A binder at this site has to cover exposed hydrophobic side chains while accommodating the aspartates beside them, whose charges are costly to bury without a partner. The target is a polymerase beta nucleotidyltransferase domain-containing protein from Bacillota, and the binder is a nanobody. All structures and binding outcomes here are computed predictions, not measurements.

Target sequence: MNFGLKDEDLDELNNLFGRYPEVEKVIIFGSRAMGNYKKGSDVDLAITGKEVTQETINQINYWLNEESSMPYFFDVIQYEQISNESLKQHIEENGYSLPLY

Starting nanobody: QVQLVESGGGSVQAGGSLRLSCAASGNISSIFTLGWFRQAPGKEREGVAALLIPTGTTYYADSVKGRFTVSLDNAKNTVYLQMNSLKPEDTALYYCAAALFPLSFAWSAGGFYDYWGQGTQVTVSA

Computed backbone of the complex, before any changes:
């Protein structure tokens, strides 16, 4: 399952996340994980890791949305900071871990 | 904490227009979705419109597309719902809601919203 992403997109994500050893998992969720995405759908990512910081999240958001040539808008959140129980449940029930190197 | 205060409700004849306002205050930098919901007596609350921050992407229920417009005034931290061509079926208590995540996948699902206003009544007579 590729979530409407190209192999090149998945490779770029792996290269980015490989620069952050504090990232333990990257979970794709939302419409792309549910399979009901549209051409313009955001890519929703939840990042886990006990050493992940707000700076980690800010840098990843910046790279994905400002530096990358990928034609998507990315919504990146730290899983451990989610307070909304419906969002947590959605990620747990519908999310998929992306393979990281 | 975020506080949301709706205003602009009232009574109009079918075919009329109203503009609802929702002023946001408190920790507003954490808001990524602003939504409008409505609930008619004896019915479940339903999503009407939503706006994502910072992209400005909007969503509408099919029943209001072309008649309702959601917009944001960043300087006033106020989201608006312009309601044109109102029908008796639009009669409801209208709520403003805010979420701490961009809810593109779930904009109409109230459980994903973290803060709610008290509601403002809209009544459309035949």
């Amino acid at each position: 399952m590729n979530f409407g992403l190209k192999d090149e997109d998945l490779d770029e994500l792996n290269n980015l996340f490989g620069r952050y050893p504090e990232v333990e998992k990257v979970i794709i969720f939302g419409s792309r994980a549910m399979g009901n995405y549209k051409k313009g759908s955001d890519v929703d990512l939840a990042i886990t890791g006990k050493e992940v910081t707000q700076e980690t999240i800010n840098q990843i958001n910046y790279w994905l949305n400002e530096e990358s040539s990928m034609p998507y808008f990315f919504d990146v959140i730290q899983y451990e900071q989610i307070s909304n129980e419906s969002l947590k449940q959605h990620i747990e029930e519908n999310g998929y871990s992306l393979p990281l190197y | 904490q975020v506080q949301l205060v709706e205003s602009g409700g009232g009574s109009v004849q079918a075919g009329g227009s109203l503009r609802l306002s929702c002023a946001a205050s408190g920790n507003i930098s954490s808001i990524f979705t602003l939504g409008w919901f409505r609930q008619a007596p004896g019915k479940e609350r339903e999503g009407v419109a939503a706006l994502l921050i910072p992209t400005g992407t909007t969503y509408y229920a099919d029943s209001v597309k072309g008649r309702f417009t959601v917009s944001l005034d960043n300087a006033k931290n106020t989201v608006y719902l312009q309601m044109n061509s109102l029908k008796p079926e639009d009669t409801a208590l209208y709520y403003c809601a805010a979420a701490l995540f961009p809810l593109s996948f779930a904009w109409s699902a109230g459980g994903f919203y973290d803060y709610w206003g008290q509601g403002t009544q809209v009544t459309v007579s035949a």

Numbering runs sequentially along each chain, without an antibody scheme. Mutations are always in the binder, and each variant is compared with the template, the best design so far.

The first mutation is Y113→L in CDR3, where the tyrosine only grazes target N84. With it applied, predicted binding is greatly reduced. No reliable pose emerges. So faint a contact cannot explain the loss, though the ring may support the loop's shape.

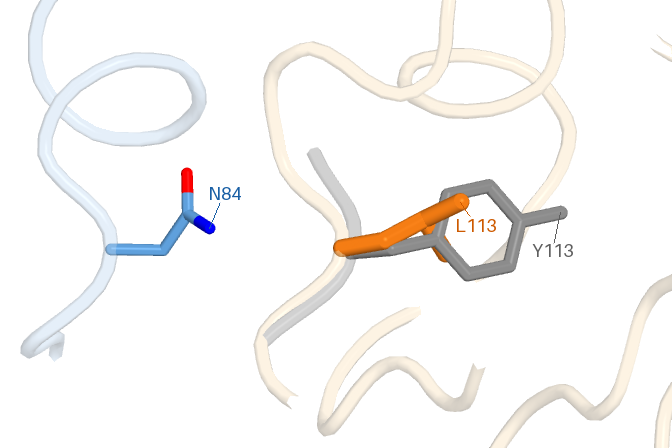
Y113→L overlaid on the template's pose near N84, with the old side chain gray, the new one orange and target residues blue. Here and below, any dashes link polar atoms that lie close in one sampled model; the text counts only contacts that most of the models share.

S104→N enlarges a CDR3 serine that brushes target D42. Modelled binding by this variant trails the template's by far, and its placement is uncertain. The amide may be too bulky for a spot beside the target's aspartates.

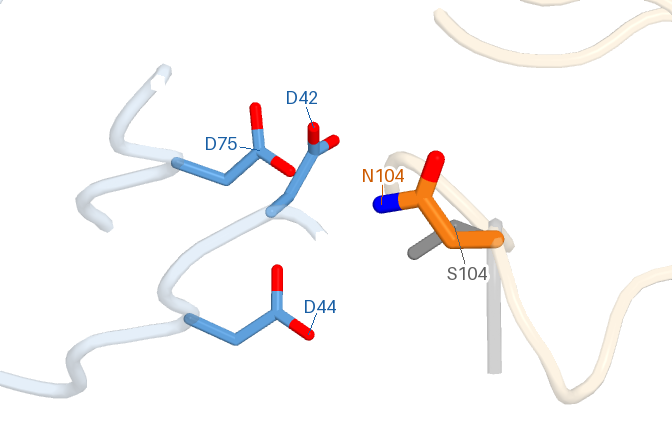
S104→N overlaid on the template's pose, with target D42, D44 and D75.

F101→Y, S104→T, F105→S and F112→M come together in CDR3. Besides the serine, they replace the rings that lie against target F29, D44, D75, I77 and L87 (F101), F29, G30, S31, M34 and H90 (F105), and S86, L87 and H90 (F112). Introducing them is predicted to lower binding sharply. The complex is poorly defined, plausibly from lost aromatic packing, but no single mutation can be blamed.

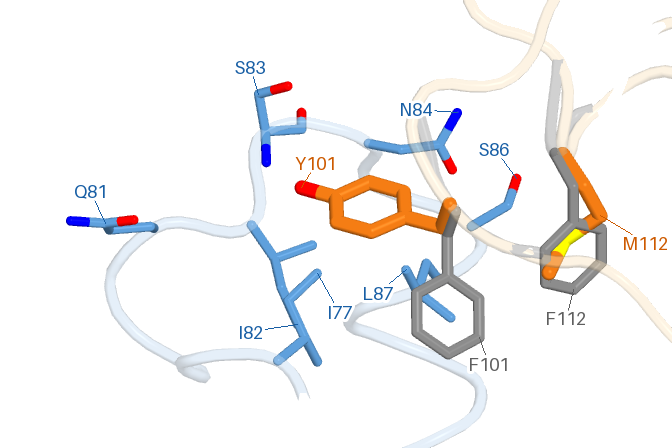
F101→Y and F112→M overlaid on the template's pose, near target I77, N84, S86 and L87.

F112→Q changes just the ring on the target's helical S86, L87 and H90, at a position whose backbone hydrogen-bonds to N84. The variant is a far worse predicted binder than the template, with no dependable pose. Glutamine keeps the backbone groups, so the missing ring is the likely cause.

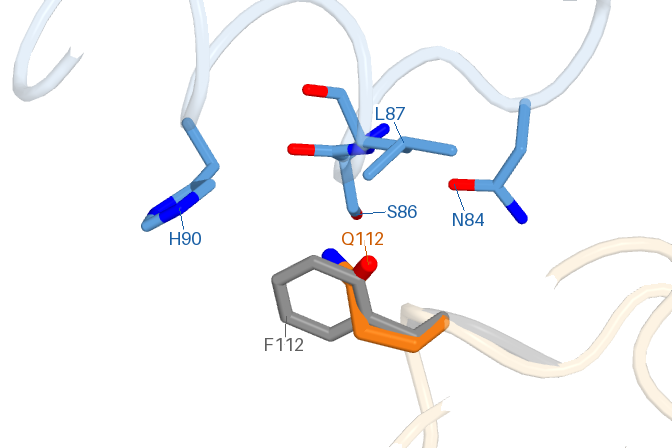
F112→Q overlaid on the template's pose, with target N84, S86, L87 and H90.

D114→N neutralizes a CDR3 aspartate that hydrogen-bonds to target loop residue N84. If it is applied, binding is expected to go down. The asparagine only skims S83 and N84, and the hydrogen bond is gone. A carboxylate is probably the stronger acceptor for the target's amide.

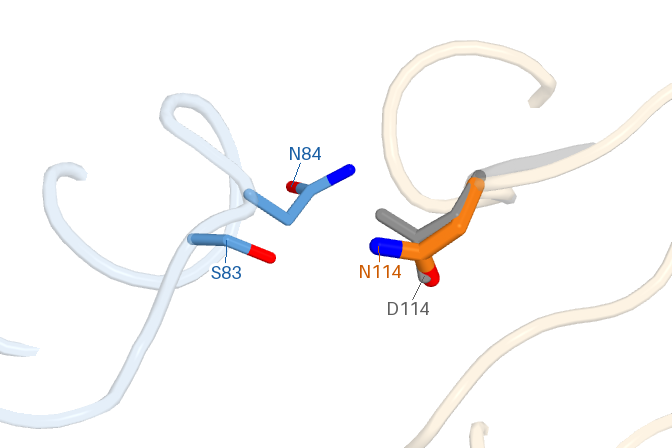
D114→N beside target S83 and S83's neighbor N84.

P102→N replaces a CDR3 proline resting against D75, on a target strand. The mutant should bind much less avidly than the template. It finds no convincing pose, perhaps because this version of the loop relies on proline's rigidity.

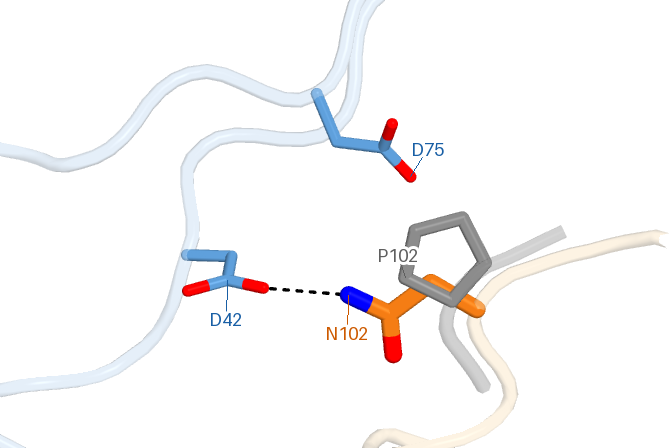
P102→N with target D42 and D75.

S104→G removes the small side chain next to target D42. With this mutation, binding is presumably much reduced, and the docking is unreliable. Crowding cannot account for both glycine and asparagine, so serine may offer a useful combination of small size and a hydroxyl.

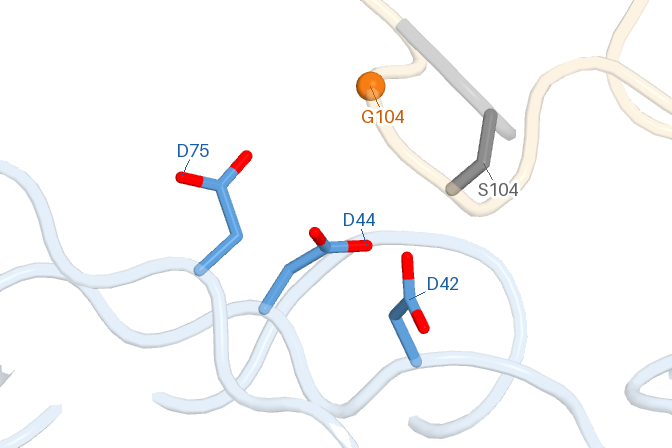
S104→G with target D42, D44 and D75.

F105→L puts an aliphatic side chain in place of the ring that meets target F29, G30, S31, M34 and H90. Predicted binding by this variant falls far behind the template's. No trustworthy pose results, suggesting that hydrophobicity alone cannot replace a broad, flat ring.

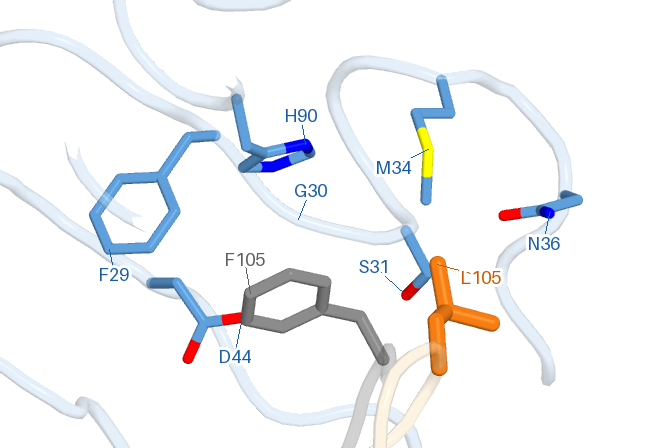
F105→L overlaid on the template's pose, among target F29, G30, S31, M34 and H90.

F105→Y adds a hydroxyl to the same ring against target F29 and H90. Introducing it is expected to lower binding severely. The interface is again unresolved. The hydroxyl may lack room or a partner, and together with the leucine result this points to a close fit for phenylalanine.

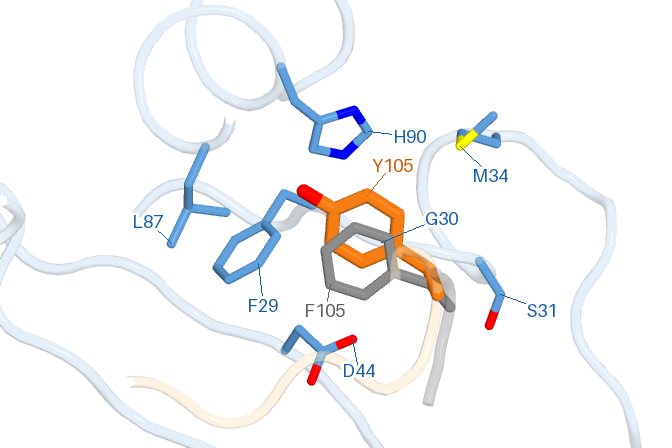
F105→Y among target F29, G30, S31, M34 and H90.

The next variant combines T55→I, at a CDR2 threonine that lightly touches target F73, with F101→K, F105→N and F112→Y, at the rings covering target I77, F29, L87 and H90. It is modelled as a far worse binder than the template and has no settled pose. Placing lysine and asparagine on hydrophobic surface is a plausible cost, though the effects cannot be separated.

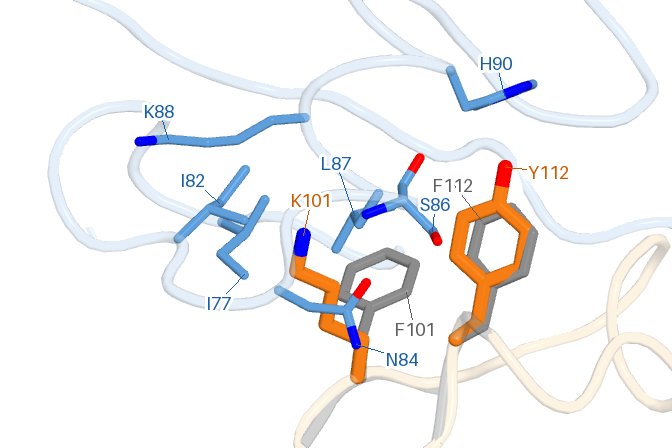
F101→K and F112→Y overlaid on the template's pose, near target I77, N84, L87 and H90.

F112→L swaps the ring on target S86, L87 and H90 for a smaller hydrophobe. If it is applied, computed binding goes down steeply, leaving no credible pose. Since both leucine and glutamine fall short, this helix face seems to need the ring's size and shape.

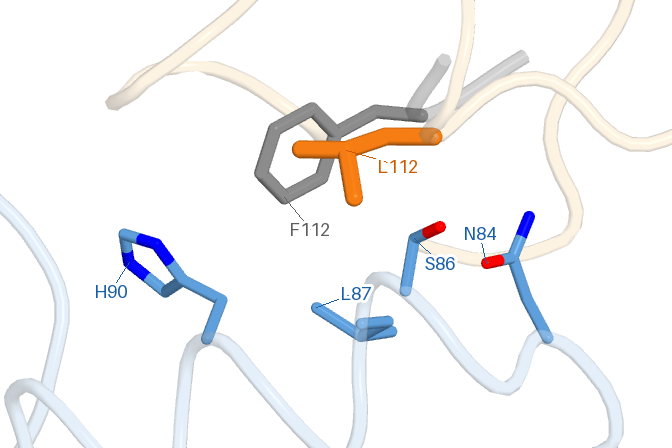
F112→L with target N84, S86, L87 and H90.

T55→E, L100→M, P102→F and S104→L are tried together. Binder T55 and S104 graze target F73 and D42 respectively, P102 rests on D75, and L100 in CDR3 has no persistent contact. The mutant should bind far less avidly than the template. Its position is undetermined. Extra negative charge and hydrophobic bulk near the target's aspartates could both contribute.

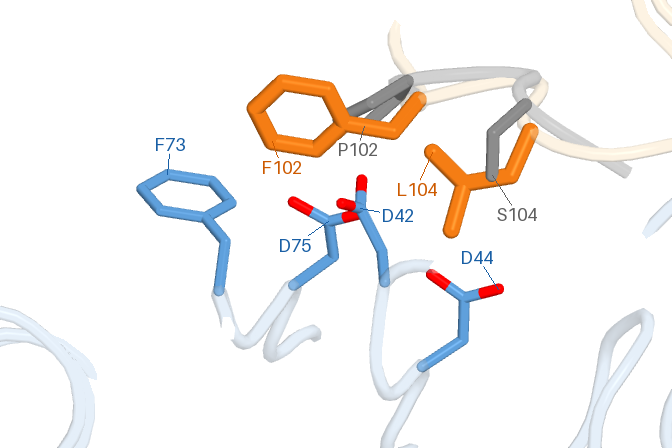
P102→F and S104→L overlaid on the template's pose, with target D42, D44, F73 and D75.

T55→R lengthens the CDR2 residue at the edge of target F73. With it applied, predicted binding is enhanced. The arginine forms salt bridges with target D42 and D75 and lies against F73. Its reach and positive charge probably suit an acidic patch that threonine cannot engage. This variant becomes the template.

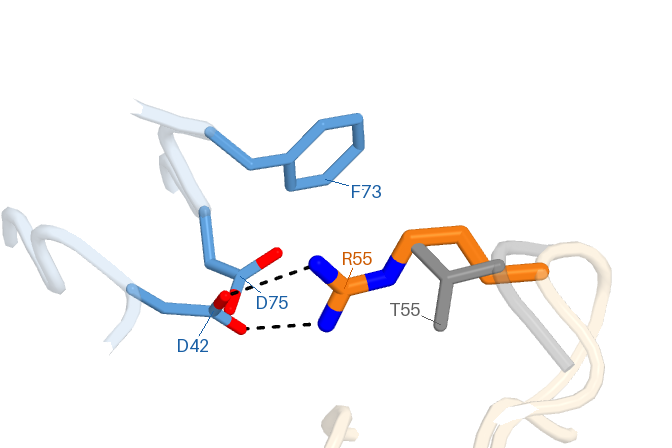
T55→R with target D42, F73 and D75.

I28→T and F32→K, at CDR1 positions without lasting target contacts, are combined with F101→W and G111→P in CDR3. F101 lies on target F29, D44, D75, I77 and L87, and G111 makes backbone hydrogen bonds to N84 and S86. Modelled binding by this variant surpasses the template's.

W101 keeps target I77 and L87 but trades F29 and the aspartates for Q81 and I82. P111 preserves the backbone bonds, and the CDR1 residues still make no steady contact. Binder P102 gains target I77, while F105 loses S31. The indole may fit this less charged surface better, and proline may stiffen the loop, but no mutation is isolated. All four are carried forward.

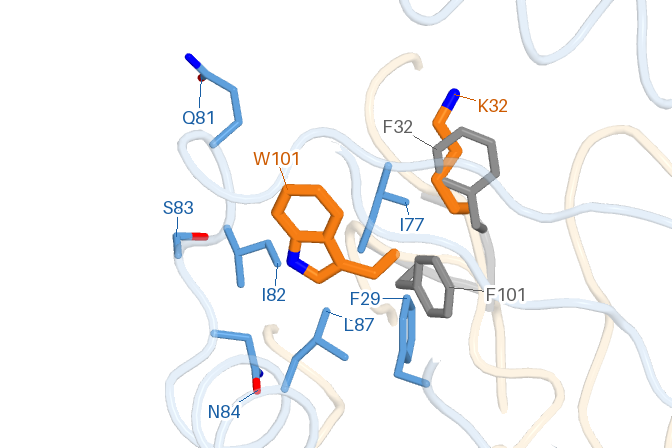
F101→W and F32→K, with target F29, I77, Q81, I82 and L87.

F112→Q is now applied to this template, where the ring still covers target S86, L87 and H90. Introducing it is predicted to lower binding drastically. As before, no firm pose is found, so the gains elsewhere apparently cannot compensate for this ring.

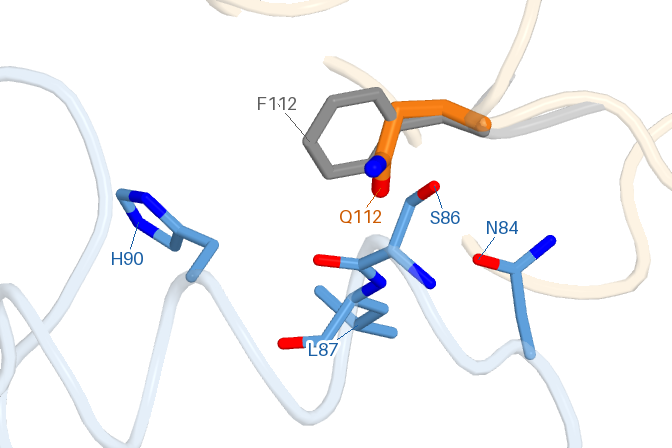
F112→Q overlaid on the current template's pose, with target N84, S86, L87 and H90.

P102→N also returns, with the proline now against target D75 and I77. This variant is a better predicted binder than the template. The asparagine hydrogen-bonds to target D42 and stays against D75, giving up I77. The same mutation was very damaging earlier, so its value depends on the background. The intervening mutations may hold the loop well enough for a hydrogen bond to outweigh proline's rigidity. N102 joins the template.

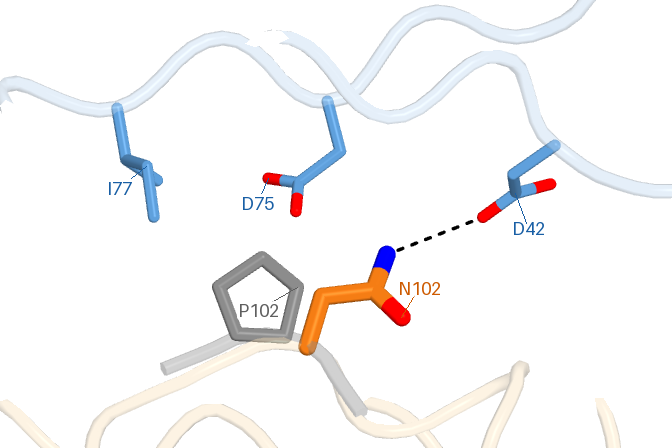
P102→N in the current template, with target D42, D75 and I77.

R55→W, N102→F, P111→G and D114→T come as a set. At this stage R55 pairs with target D42 and lies on F73, N102 bonds to D42 and touches D75, P111's backbone bonds to N84 and S86, and D114 bonds to N84. If the set is applied, binding is expected to go down markedly. No clear pose remains. Replacing polar partners of D42 with aromatic rings is a likely cost, inseparable here from the other changes.

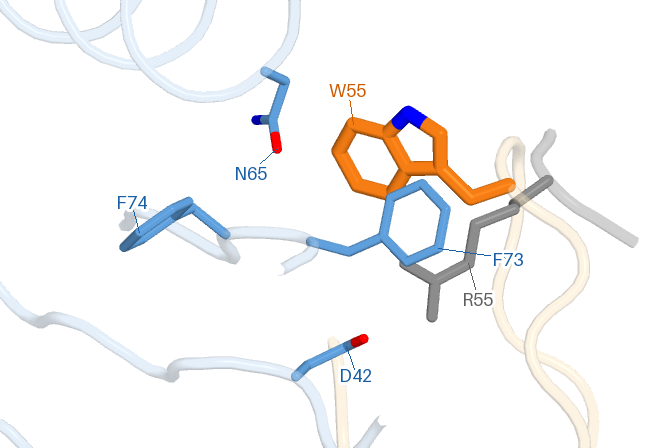
R55→W with target D42, N65, F73 and F74.

N102→R puts a positive charge where asparagine bonds to target D42 and touches D75. The mutant should bind about as well as the template. R102 forms a salt bridge with D42 and lies against F73 and D75, while binder P54 gains target F73 and F105 gains M34. However, R55 loses its salt bridge to D42, and S104 loses the hydrogen bond it makes there in the template. The new arginine seems to displace existing partners for no net gain, so N102 stays.

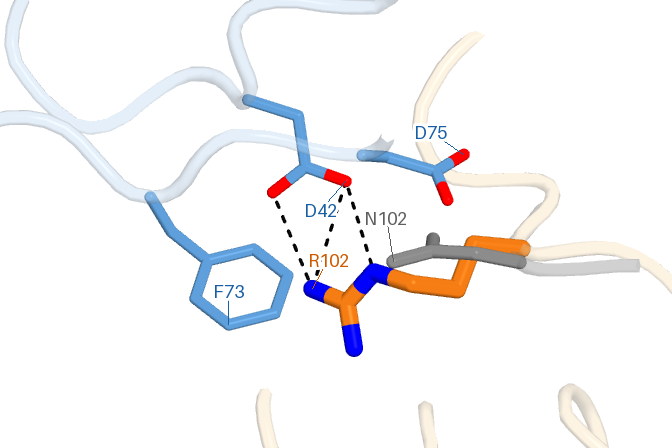
N102→R with target D42, F73 and D75.

The best design carries I28→T, F32→K, T55→R, F101→W, P102→N and G111→P. It has a confidently modelled interface and is predicted to bind far better than the start.

Final nanobody: QVQLVESGGGSVQAGGSLRLSCAASGNTSSIKTLGWFRQAPGKEREGVAALLIPRGTTYYADSVKGRFTVSLDNAKNTVYLQMNSLKPEDTALYYCAAALWNLSFAWSAGPFYDYWGQGTQVTVSA

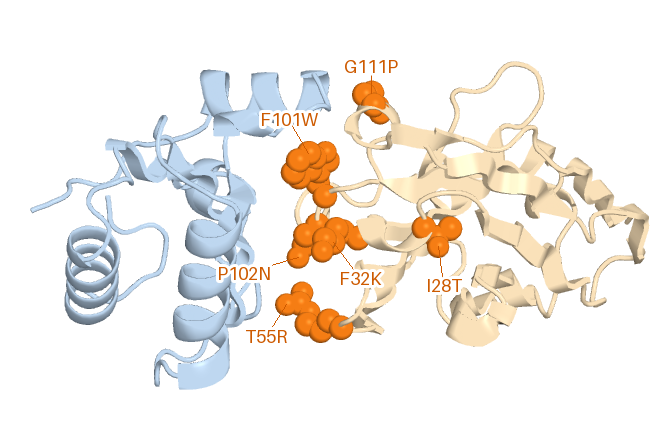
The final complex, with the target pale blue, the binder pale orange and the side chains that differ from the start as orange spheres.

The predictions favor an aromatic core in CDR3. Binder F105 covers target F29, G30, S31, L87 and H90, and F112 covers S86, L87 and H90. Both positions appear to need phenylalanine, since leucine fails at each, as do tyrosine at 105 and glutamine at 112. W101 fits against target I77, Q81, I82 and L87, although its benefit is seen only within a group of mutations.

Around that core, the predictions favor polar partners. Target D42 takes a salt bridge from binder R55, which also lies on F73, and hydrogen bonds from S104 and N102, the latter favored only after the other retained mutations are in place. Target N84 and S86 engage the binder backbone at 111, and N84 also bonds to the backbone at 112 and to D114, where aspartate is preferred to asparagine. The changes to avoid are shrinking the core rings, neutralizing D114, and replacing S104 or Y113 just because their starting contacts look slight. A second arginine aimed at D42 brings no predicted advantage.